# Replacements in an antibody Fv against a cupin type-2 domain-containing protein

Target, a cupin type-2 domain-containing protein: MRSDTVRVDQRAVAREWGARGFSCDLWVDPPGQVWEDYRHATDELVMPVEGGLELEFGGRCVRPEPGEEILIPAGVSHTVRNIGGTSVKWLYGYSR

Starting Fv, with heavy (HC) and light (LC) chains each numbered sequentially: VH: EVQLVESGGGLVRPGRSLRLSCTVSGFTLSDYLMSWVRQAPGKGLEWISFIINFKGQITKEYAASVKGRFTISRDDSKNIAYLQMNSLKTEDTAVYYCTRRTNFFDEDDQQIGMDVWGQGTTVTVSS VL: DIQMTQSPSSLSASVGDRVTITCRTSQDIESFLAWYQQKPGKAPKLLIFDASKLETGVPSRFSGSGSGTVFTLTISSLQPEDFAAYYCQQNFDYRSTFGQGTRLEIK

Predicted starting complex, target first:
């Protein structure tokens, strides 16, 4: 069965984020990677490209689908987890 | 020009300590995963440690052969990475390389590899 | 740690020969495999990343293939400067373990 899965076009995301004043970088994590208790002075955008990603911040725990953008407000502590069985590719950006 | 230069190798007796430095130029140390890789005489390459600054936090790991004895660190303001080697054993005799590993991509090139290496510094541990 | 096993451990070949070196991994590493060349007394040099992509400046006679648990490095026509040691390396996680190496010697 053919899936109508949204393909994330990193170049298009980078252009949209840039127009909103955000950087855009790609990161890849192995299964089970956890980046705990991160904090930064500016707003951050996060978007999974491929694989399963979980974000925990501000009392929330969310699992965005590929192509789904999440805003992490400046100063908010957050944790990023690869909850899938494969590598995860994800975009992150900081406001300028 | 991108360069890594190791220093601090030498001849030491078992049980002693030595600190290696890796001075980087041509790139920002905080943007990369830095690794130490060693090679005993006539032997293959052995990954021994990494340090990464990801989104402002430092994460470190060690091979079992050196865990508890070696400590990796970095001073991003000086663009220097370090390997503190305590309780040295004869088995630690090797050429020690520092190297960088990318873990970020652009859309056209997903390069994950150790693309730049130092020339190595020799550590000899003997009585 | 992810274990990397190269074969053969050594081989002899002549200039102009085609050679293939195999790397097997203890678990699925997708395509996160690199190949390095090392000449005596020198630091390793990255040849191939992401299983099959040539690093800038590497001659096209070098090629890599494979995914999952089995990978190959092929040199299509050996040149005198290709006699060296070759290492595979996984970069699936951050612990970046290497194979034991393959020594390629002139026949």
């Amino acid at each position: 069965m053919r899936s109508d899965t949204v393909r994330v076009d990193q170049r298009a995301v980078a252009r949209e984020w840039g127009a909103r004043g955000f950087s855009c970088d790609l990161w890849v994590d192995p299964p089970g990677q956890v980046w705990e208790d991160y904090r930064h002075a500016t707003d951050e955008l996060v978007m999974p490209v491929e694989g399963g990603l979980e974000l925990e911040f501000g009392g929330r725990c969310v699992r965005p689908e590929p192509g789904e953008e999440i805003l992490i407000p400046a100063g908010v502590s957050h944790t990023v987890r690869n909850i899938g069985g494969t590598s995860v590719k994800w975009l992150y950006g900081y406001s300028r | 020009e991108v360069q890594l230069v190791e220093s601090g190798g030498g001849l030491v007796r078992p049980g002693r300590s030595l600190r290696l430095s890796c001075t980087v130029s041509g790139f920002t140390l905080s943007d990369y995963l830095m690794s130490w890789v060693r090679q005993a005489p006539g032997k293959g390459l052995e990954w021994i440690s990494f340090i990464i600054n990801f989104k402002g936090q430092i994460t470190k790991e060690y091979a079992a052969s050196v865990k508890g004895r070696f400590t990796i660190s970095r001073d991003d303001s000086k663009n220097i990475a370090y390997l503190q080697m305590n309780s040295l054993k004869t088995e630690d005799t090797a050429v020690y390389y520092c190297t960088r590993r990318t873990n970020f991509f652009d859309e056209d090139d997903q390069q994950i590899g150790m693309d730049v290496w130092g020339q190595g510094t020799t550590v000899t541990v003997s009585s | 740690d992810i274990q990397m096993t190269q074969s053969p451990s050594s081989l002899s070949a002549s200039v102009g020969d085609r050679v293939t070196i195999t790397c097997r991994t203890s678990q699925d590493i997708e395509s996160f495999l690199a190949w390095y060349q090392q000449k005596p007394g020198k630091a390793p040099k990255l040849l191939i990343f992401d299983a099959s992509k040539l690093e800038t400046g590497v001659p096209s006679r070098f090629s890599g293939s494979g995914s999952g648990t089995v990978f190959t490095l092929t040199i299509s026509s050996l040149q005198p400067e290709d006699f060296a040691a070759y290492y595979c390396q996984q970069n699936f996680d951050y612990r970046s373990t290497f194979g034991q190496g393959t020594r390629l010697e002139i026949k």

All structures and effects on binding described here were computed rather than measured.

## Variant 1: HC Q111→F

Modelling HC Q111→F suggested essentially unchanged binding, and the starting design remained the parent sequence. Neither side chain at this CDR-H3 position made steady contact with the target. HC D108 gained a salt bridge to target R7, without evident benefit.

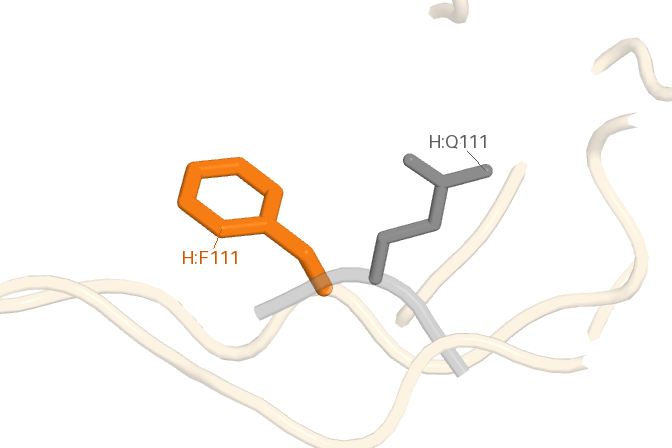
HC Q111→F, old side chain gray and new orange, with no target residue (blue in other close-ups) near enough to draw. Throughout, dashed lines are the polar contacts of just the one model drawn; the discussion ignores those that don't recur across predictions.

## Variant 2: LC F32→P

According to the model, LC F32→P probably left recognition intact, and it was not carried forward. The CDR-L1 phenylalanine had rested against target V28 and S87, whereas proline made no lasting contact, so that packing seemed dispensable. Elsewhere, HC E107 gained a backbone hydrogen bond to target Q10, and HC K55 lost its bond to target H78.

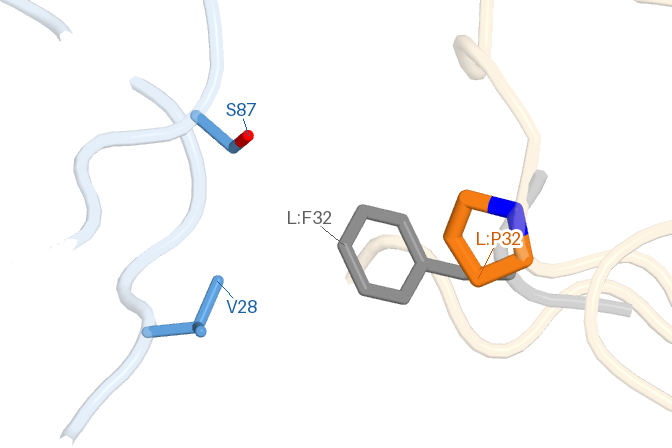
LC F32→P beside target V28 and S87.

## Variant 3: HC F54→Y

When modelled, HC F54→Y appeared to impair binding and was dropped. This CDR-H2 phenylalanine had nestled among target W27, W35, Y38, W90 and Y92, with a backbone hydrogen bond to Y38. The variant could not be placed reliably, so the cause is an inference: this aromatic pocket may offer neither room nor a partner for an added hydroxyl.

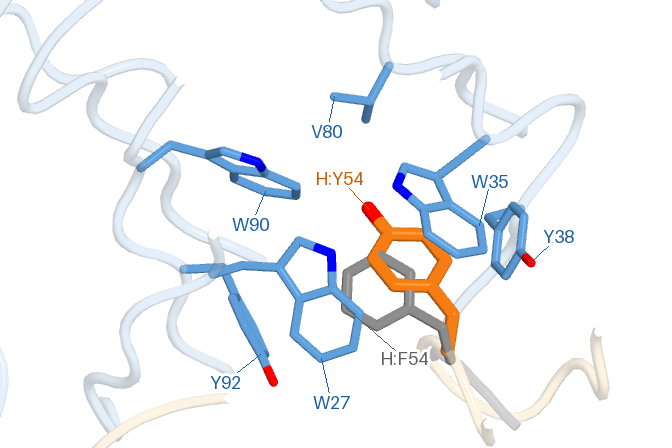
HC F54→Y among target W27, W35, Y38, V80, W90 and Y92.

## Variant 4: HC I52→W/Q57→N/N103→H

The predicted change for HC I52→W/Q57→N/N103→H was a decrease in binding, so the parent sequence stood. In CDR-H2, tryptophan kept the contact with target W27 and added W35, while asparagine still lay against target Y38. In CDR-H3, histidine still met target W27 but lost the hydrogen bond to the target V28 backbone. That loss was a plausible cause, though the three effects could not be separated.

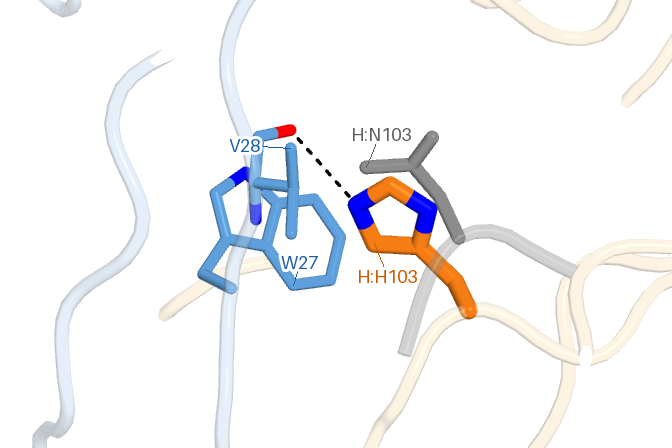
HC N103→H beside target W27 and V28.

## Variant 5: HC I52→L/F54→V/LC D93→L

Calculations on HC I52→L/F54→V/LC D93→L suggested much poorer binding, and the set was discarded. HC I52 had touched target W27, HC F54 had occupied the aromatic pocket, and LC D93, in CDR-L3, had met target P30. No dependable complex emerged. Valine would probably underfill the pocket, but either leucine could have contributed.

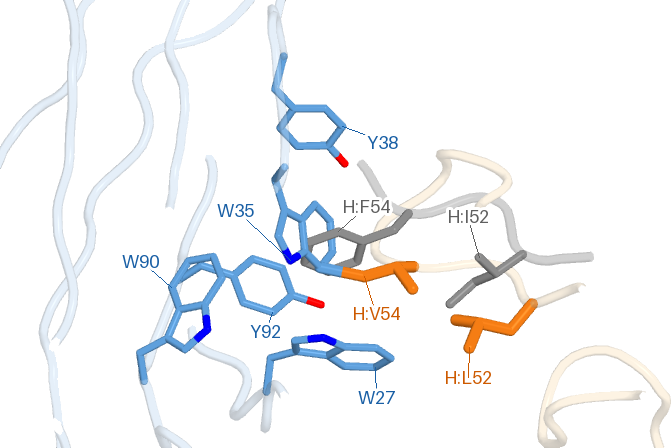
HC F54→V/I52→L with target W27, W35, Y38, W90 and Y92.

## Variant 6: HC F104→W

In the model, HC F104→W probably made little difference to recognition, and it was not kept. The larger CDR-H3 ring turned a glancing contact with target L26 into proper packing, and HC E107 gained a backbone hydrogen bond to target Q10. Extra contact here apparently counted for little.

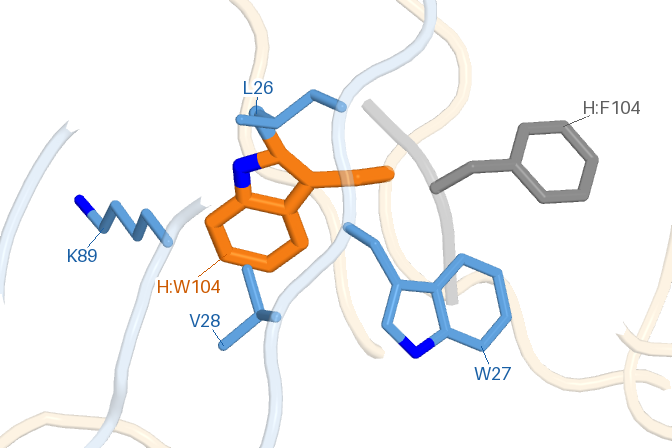
HC F104→W near target L26, W27, V28 and K89.

## Variant 7: HC K55→R

As modelled, HC K55→R appeared to enhance binding, and this variant became the parent sequence. The CDR-H2 lysine had lain against target Y38, Y92 and Y94, forming a salt bridge with E44 and a hydrogen bond to H78. Arginine kept both polar links, added hydrogen bonds to target H40 and Y94, and packed against target Y38, W90 and Y92. Its flat guanidinium group, with several hydrogen-bond donors, probably suited a site combining aromatic walls with an acidic partner.

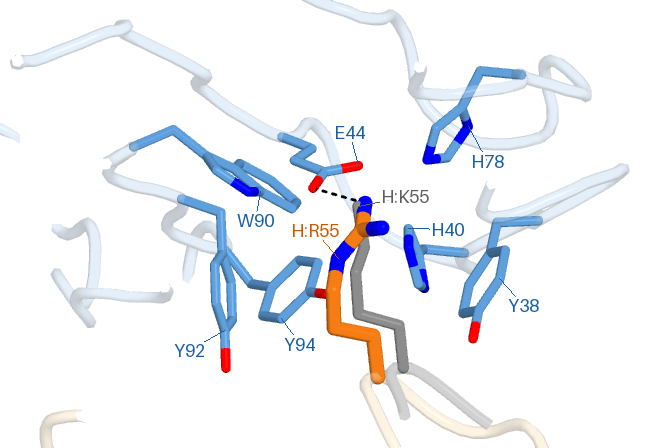
HC K55→R among target Y38, H40, E44, H78, W90, Y92 and Y94.

## Variant 8: HC N103→E/F104→Y/LC F92→E

For HC N103→E/F104→Y/LC F92→E, the computed change was a large decrease in binding, and none was retained. HC E103 stayed against target W27 without the bond to the V28 backbone, and HC Y104 no longer brushed target L26. LC E92, in CDR-L3, still met target P31. The missing bond and two new charges against largely nonpolar surfaces may all have been costly.

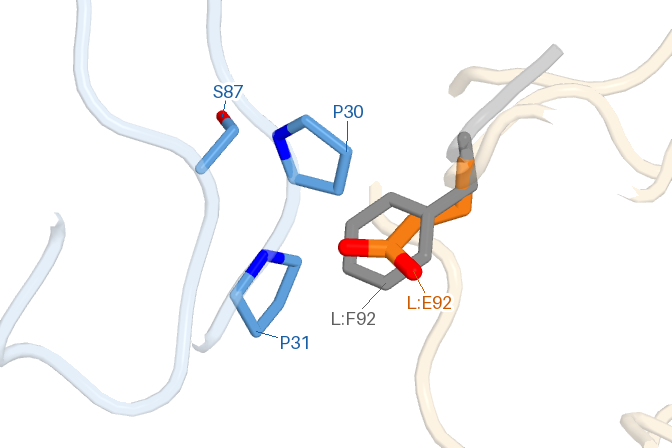
LC F92→E near target P30, P31 and S87.

## Variant 9: HC T59→S/E107→T/D108→P

Evaluating HC T59→S/E107→T/D108→P gave poorer predicted binding, leaving the parent sequence in place. Serine preserved the CDR-H2 contact with target W35. In the parent sequence, both CDR-H3 acids had formed salt bridges with target R11; now threonine only grazed target Q10, and proline leaned on Q10 and R11. Lost charge pairing was a likely cost, although proline may also have constrained the loop.

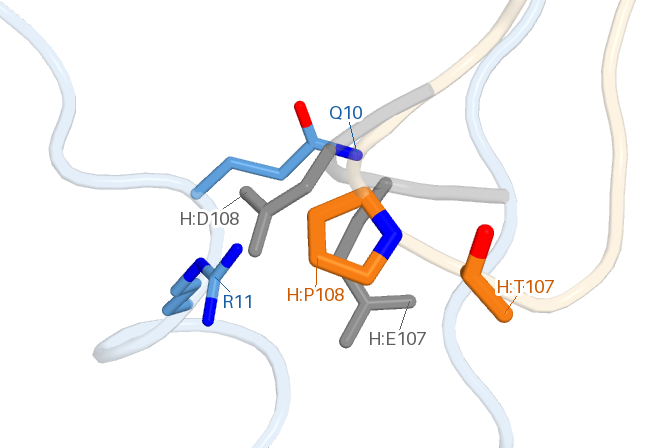
HC E107→T/D108→P beside target Q10 and R11, with the old binder superposed on the new pose.

## Variant 10: LC Y94→I

By the model's estimate, LC Y94→I probably impaired recognition severely, and tyrosine was retained. This CDR-L3 residue had hydrogen-bonded to target W27, D29 and the V28 backbone while packing against W27, P30, Q33 and W35. Isoleucine scarcely reached the two tryptophans, and HC Q57, N103 and Q110 also lost hydrogen bonds to the target. Hydrophobic bulk alone apparently could not stand in for a ring bearing a hydroxyl.

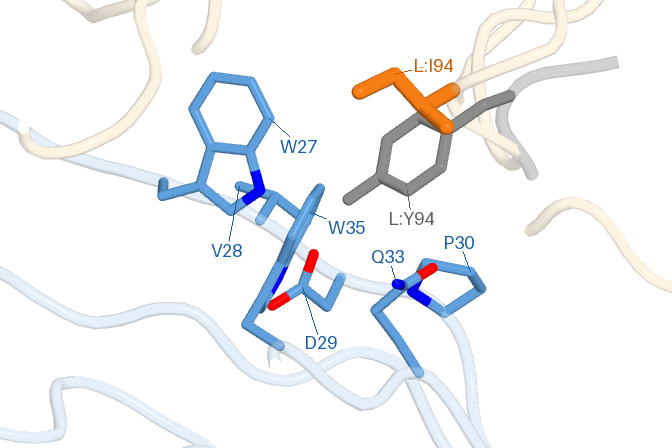
LC Y94→I with target W27, V28, D29, P30, Q33 and W35.

## Variant 11: HC R55→G/N103→T/F105→W

Once modelled, HC R55→G/N103→T/F105→W appeared to weaken binding greatly and was set aside. Glycine gave up arginine's salt bridge and hydrogen bonds, merely skimming target R39, H40 and Y94. Threonine lost the bond to the target V28 backbone, while tryptophan gave CDR-H3 a new contact with target L26. Emptying the arginine site probably mattered, though its share was not isolated.

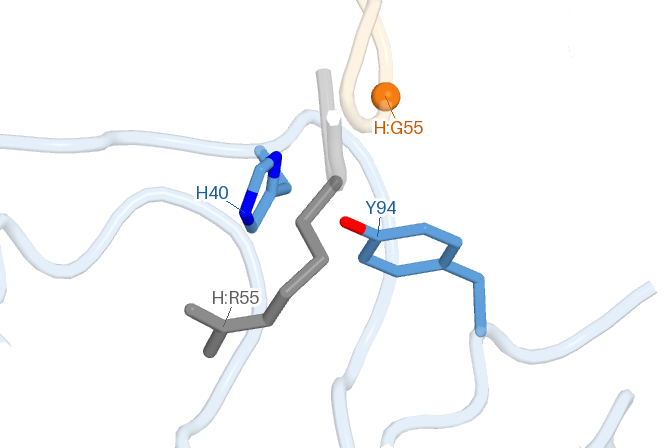
HC R55→G near target H40 and Y94, with the old binder superposed on the new pose.

## Variant 12: HC R55→K/M114→L/LC R95→P

The predicted effect of HC R55→K/M114→L/LC R95→P was a steep fall in binding, and the parent sequence was kept. No trustworthy pose was obtained. Restoring lysine presumably surrendered arginine's advantage, yet lysine had supported a defined interface in the starting design. Neither HC M114 in CDR-H3 nor LC R95 in CDR-L3 had steadily touched the target, so their replacements may have disturbed loop shape, perhaps through the proline beside LC Y94.

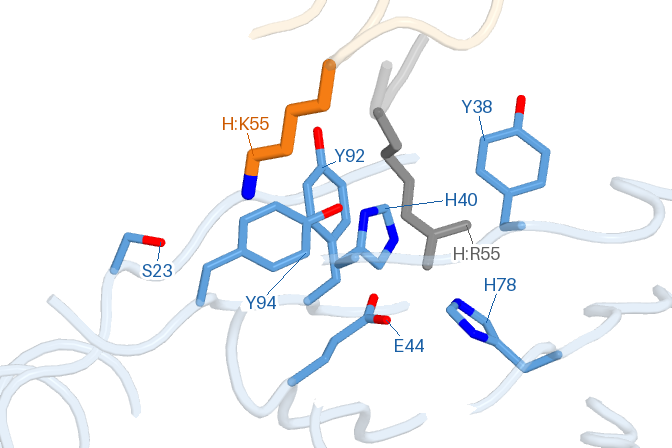
HC R55→K near target Y38, H40, E44, H78, Y92 and Y94, with the variant superposed on the earlier pose.

## Variant 13: HC N103→T

Modelling HC N103→T alone suggested poorer binding, so asparagine stayed. Like histidine and glutamate before it, threonine kept the packing against target W27 but lost the hydrogen bond to the V28 backbone. Asparagine's amide probably had the reach and geometry that this bond required.

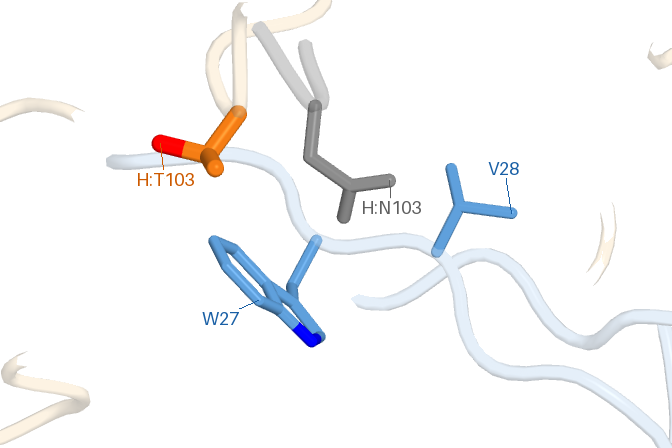
HC N103→T beside target W27 and V28.

## Variant 14: HC L29→S

The model indicated that HC L29→S probably impaired recognition, and the parent sequence was unchanged. Neither residue at this CDR-H1 position engaged the target steadily, so the contacts did not explain the result.

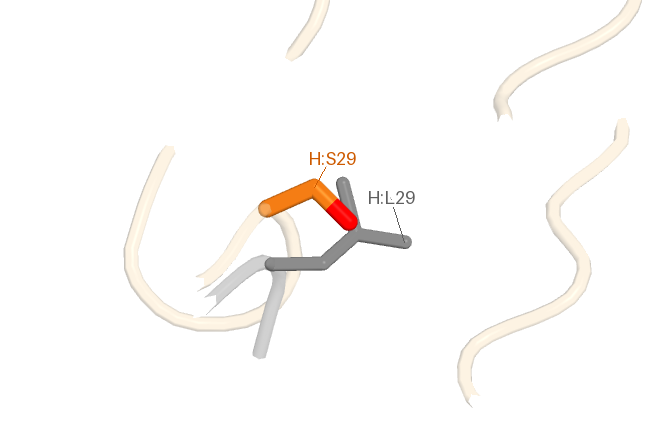
HC L29→S, with no target residue near enough to draw.

## Variant 15: HC L29→S/G113→F/LC F32→L

Modelled together, HC L29→S/G113→F/LC F32→L appeared to enhance binding, and all three were carried forward. Neither HC position had steady target contact before or after. LC L32 only brushed target S87, where phenylalanine had covered V28 and S87. The gains lay elsewhere: HC F105 settled against target Q10 and V28, and HC Q57 hydrogen-bonded to the target E36 backbone. An indirect adjustment of CDR-H3, which contains position 113, was plausible. No single replacement could be credited, and HC L29→S alone had been unfavourable.

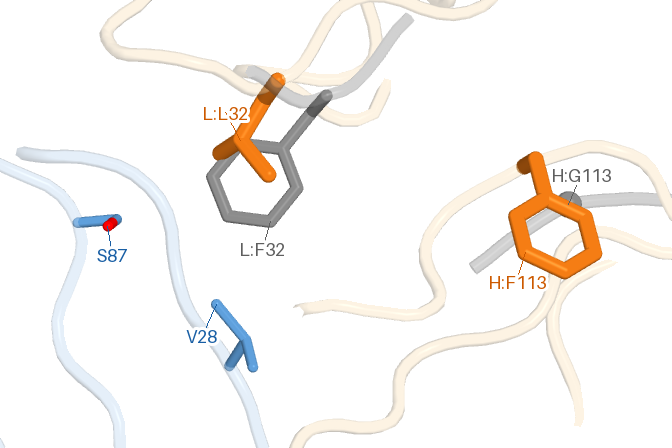
LC F32→L/HC G113→F with target V28 and S87.

## The final design and what the predictions favour

Variant 15 was the best overall, with far better predicted binding than the start and a confidently modelled interface. It carried HC L29→S/K55→R/G113→F/LC F32→L.

Final sequence: VH: EVQLVESGGGLVRPGRSLRLSCTVSGFTSSDYLMSWVRQAPGKGLEWISFIINFRGQITKEYAASVKGRFTISRDDSKNIAYLQMNSLKTEDTAVYYCTRRTNFFDEDDQQIFMDVWGQGTTVTVSS VL: DIQMTQSPSSLSASVGDRVTITCRTSQDIESLLAWYQQKPGKAPKLLIFDASKLETGVPSRFSGSGSGTVFTLTISSLQPEDFAAYYCQQNFDYRSTFGQGTRLEIK

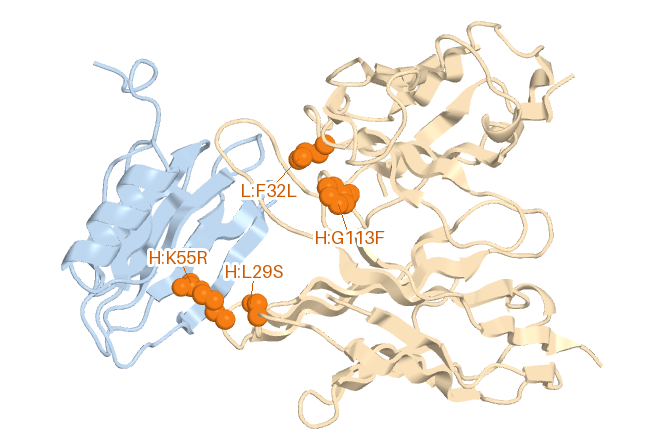
The final complex, target pale blue and binder pale orange, with side chains that differ from the start as orange spheres.

The predictions favoured four anchors. HC 54 called for phenylalanine in the target's aromatic pocket, and HC 55 for arginine, pairing with target E44 among aromatic rings. HC 103 did best as asparagine, bonded to the target V28 backbone, and LC 94 as tyrosine, bonded to target W27 and D29. The case for acids at HC 107 and 108 was weaker, since they were replaced only in combination and their salt bridges to target R11 were absent from the final complex.

HC 104, HC 111 and LC 32 each tolerated a single replacement without predicted gain, whereas a position without target contact, such as HC 29, could still matter. The predictions argued against adding a hydroxyl at HC 54, giving up the hydrogen bond at HC 103, or putting an aliphatic residue at LC 94. Less directly, the combined variants also argued against small side chains at HC 54 and 55.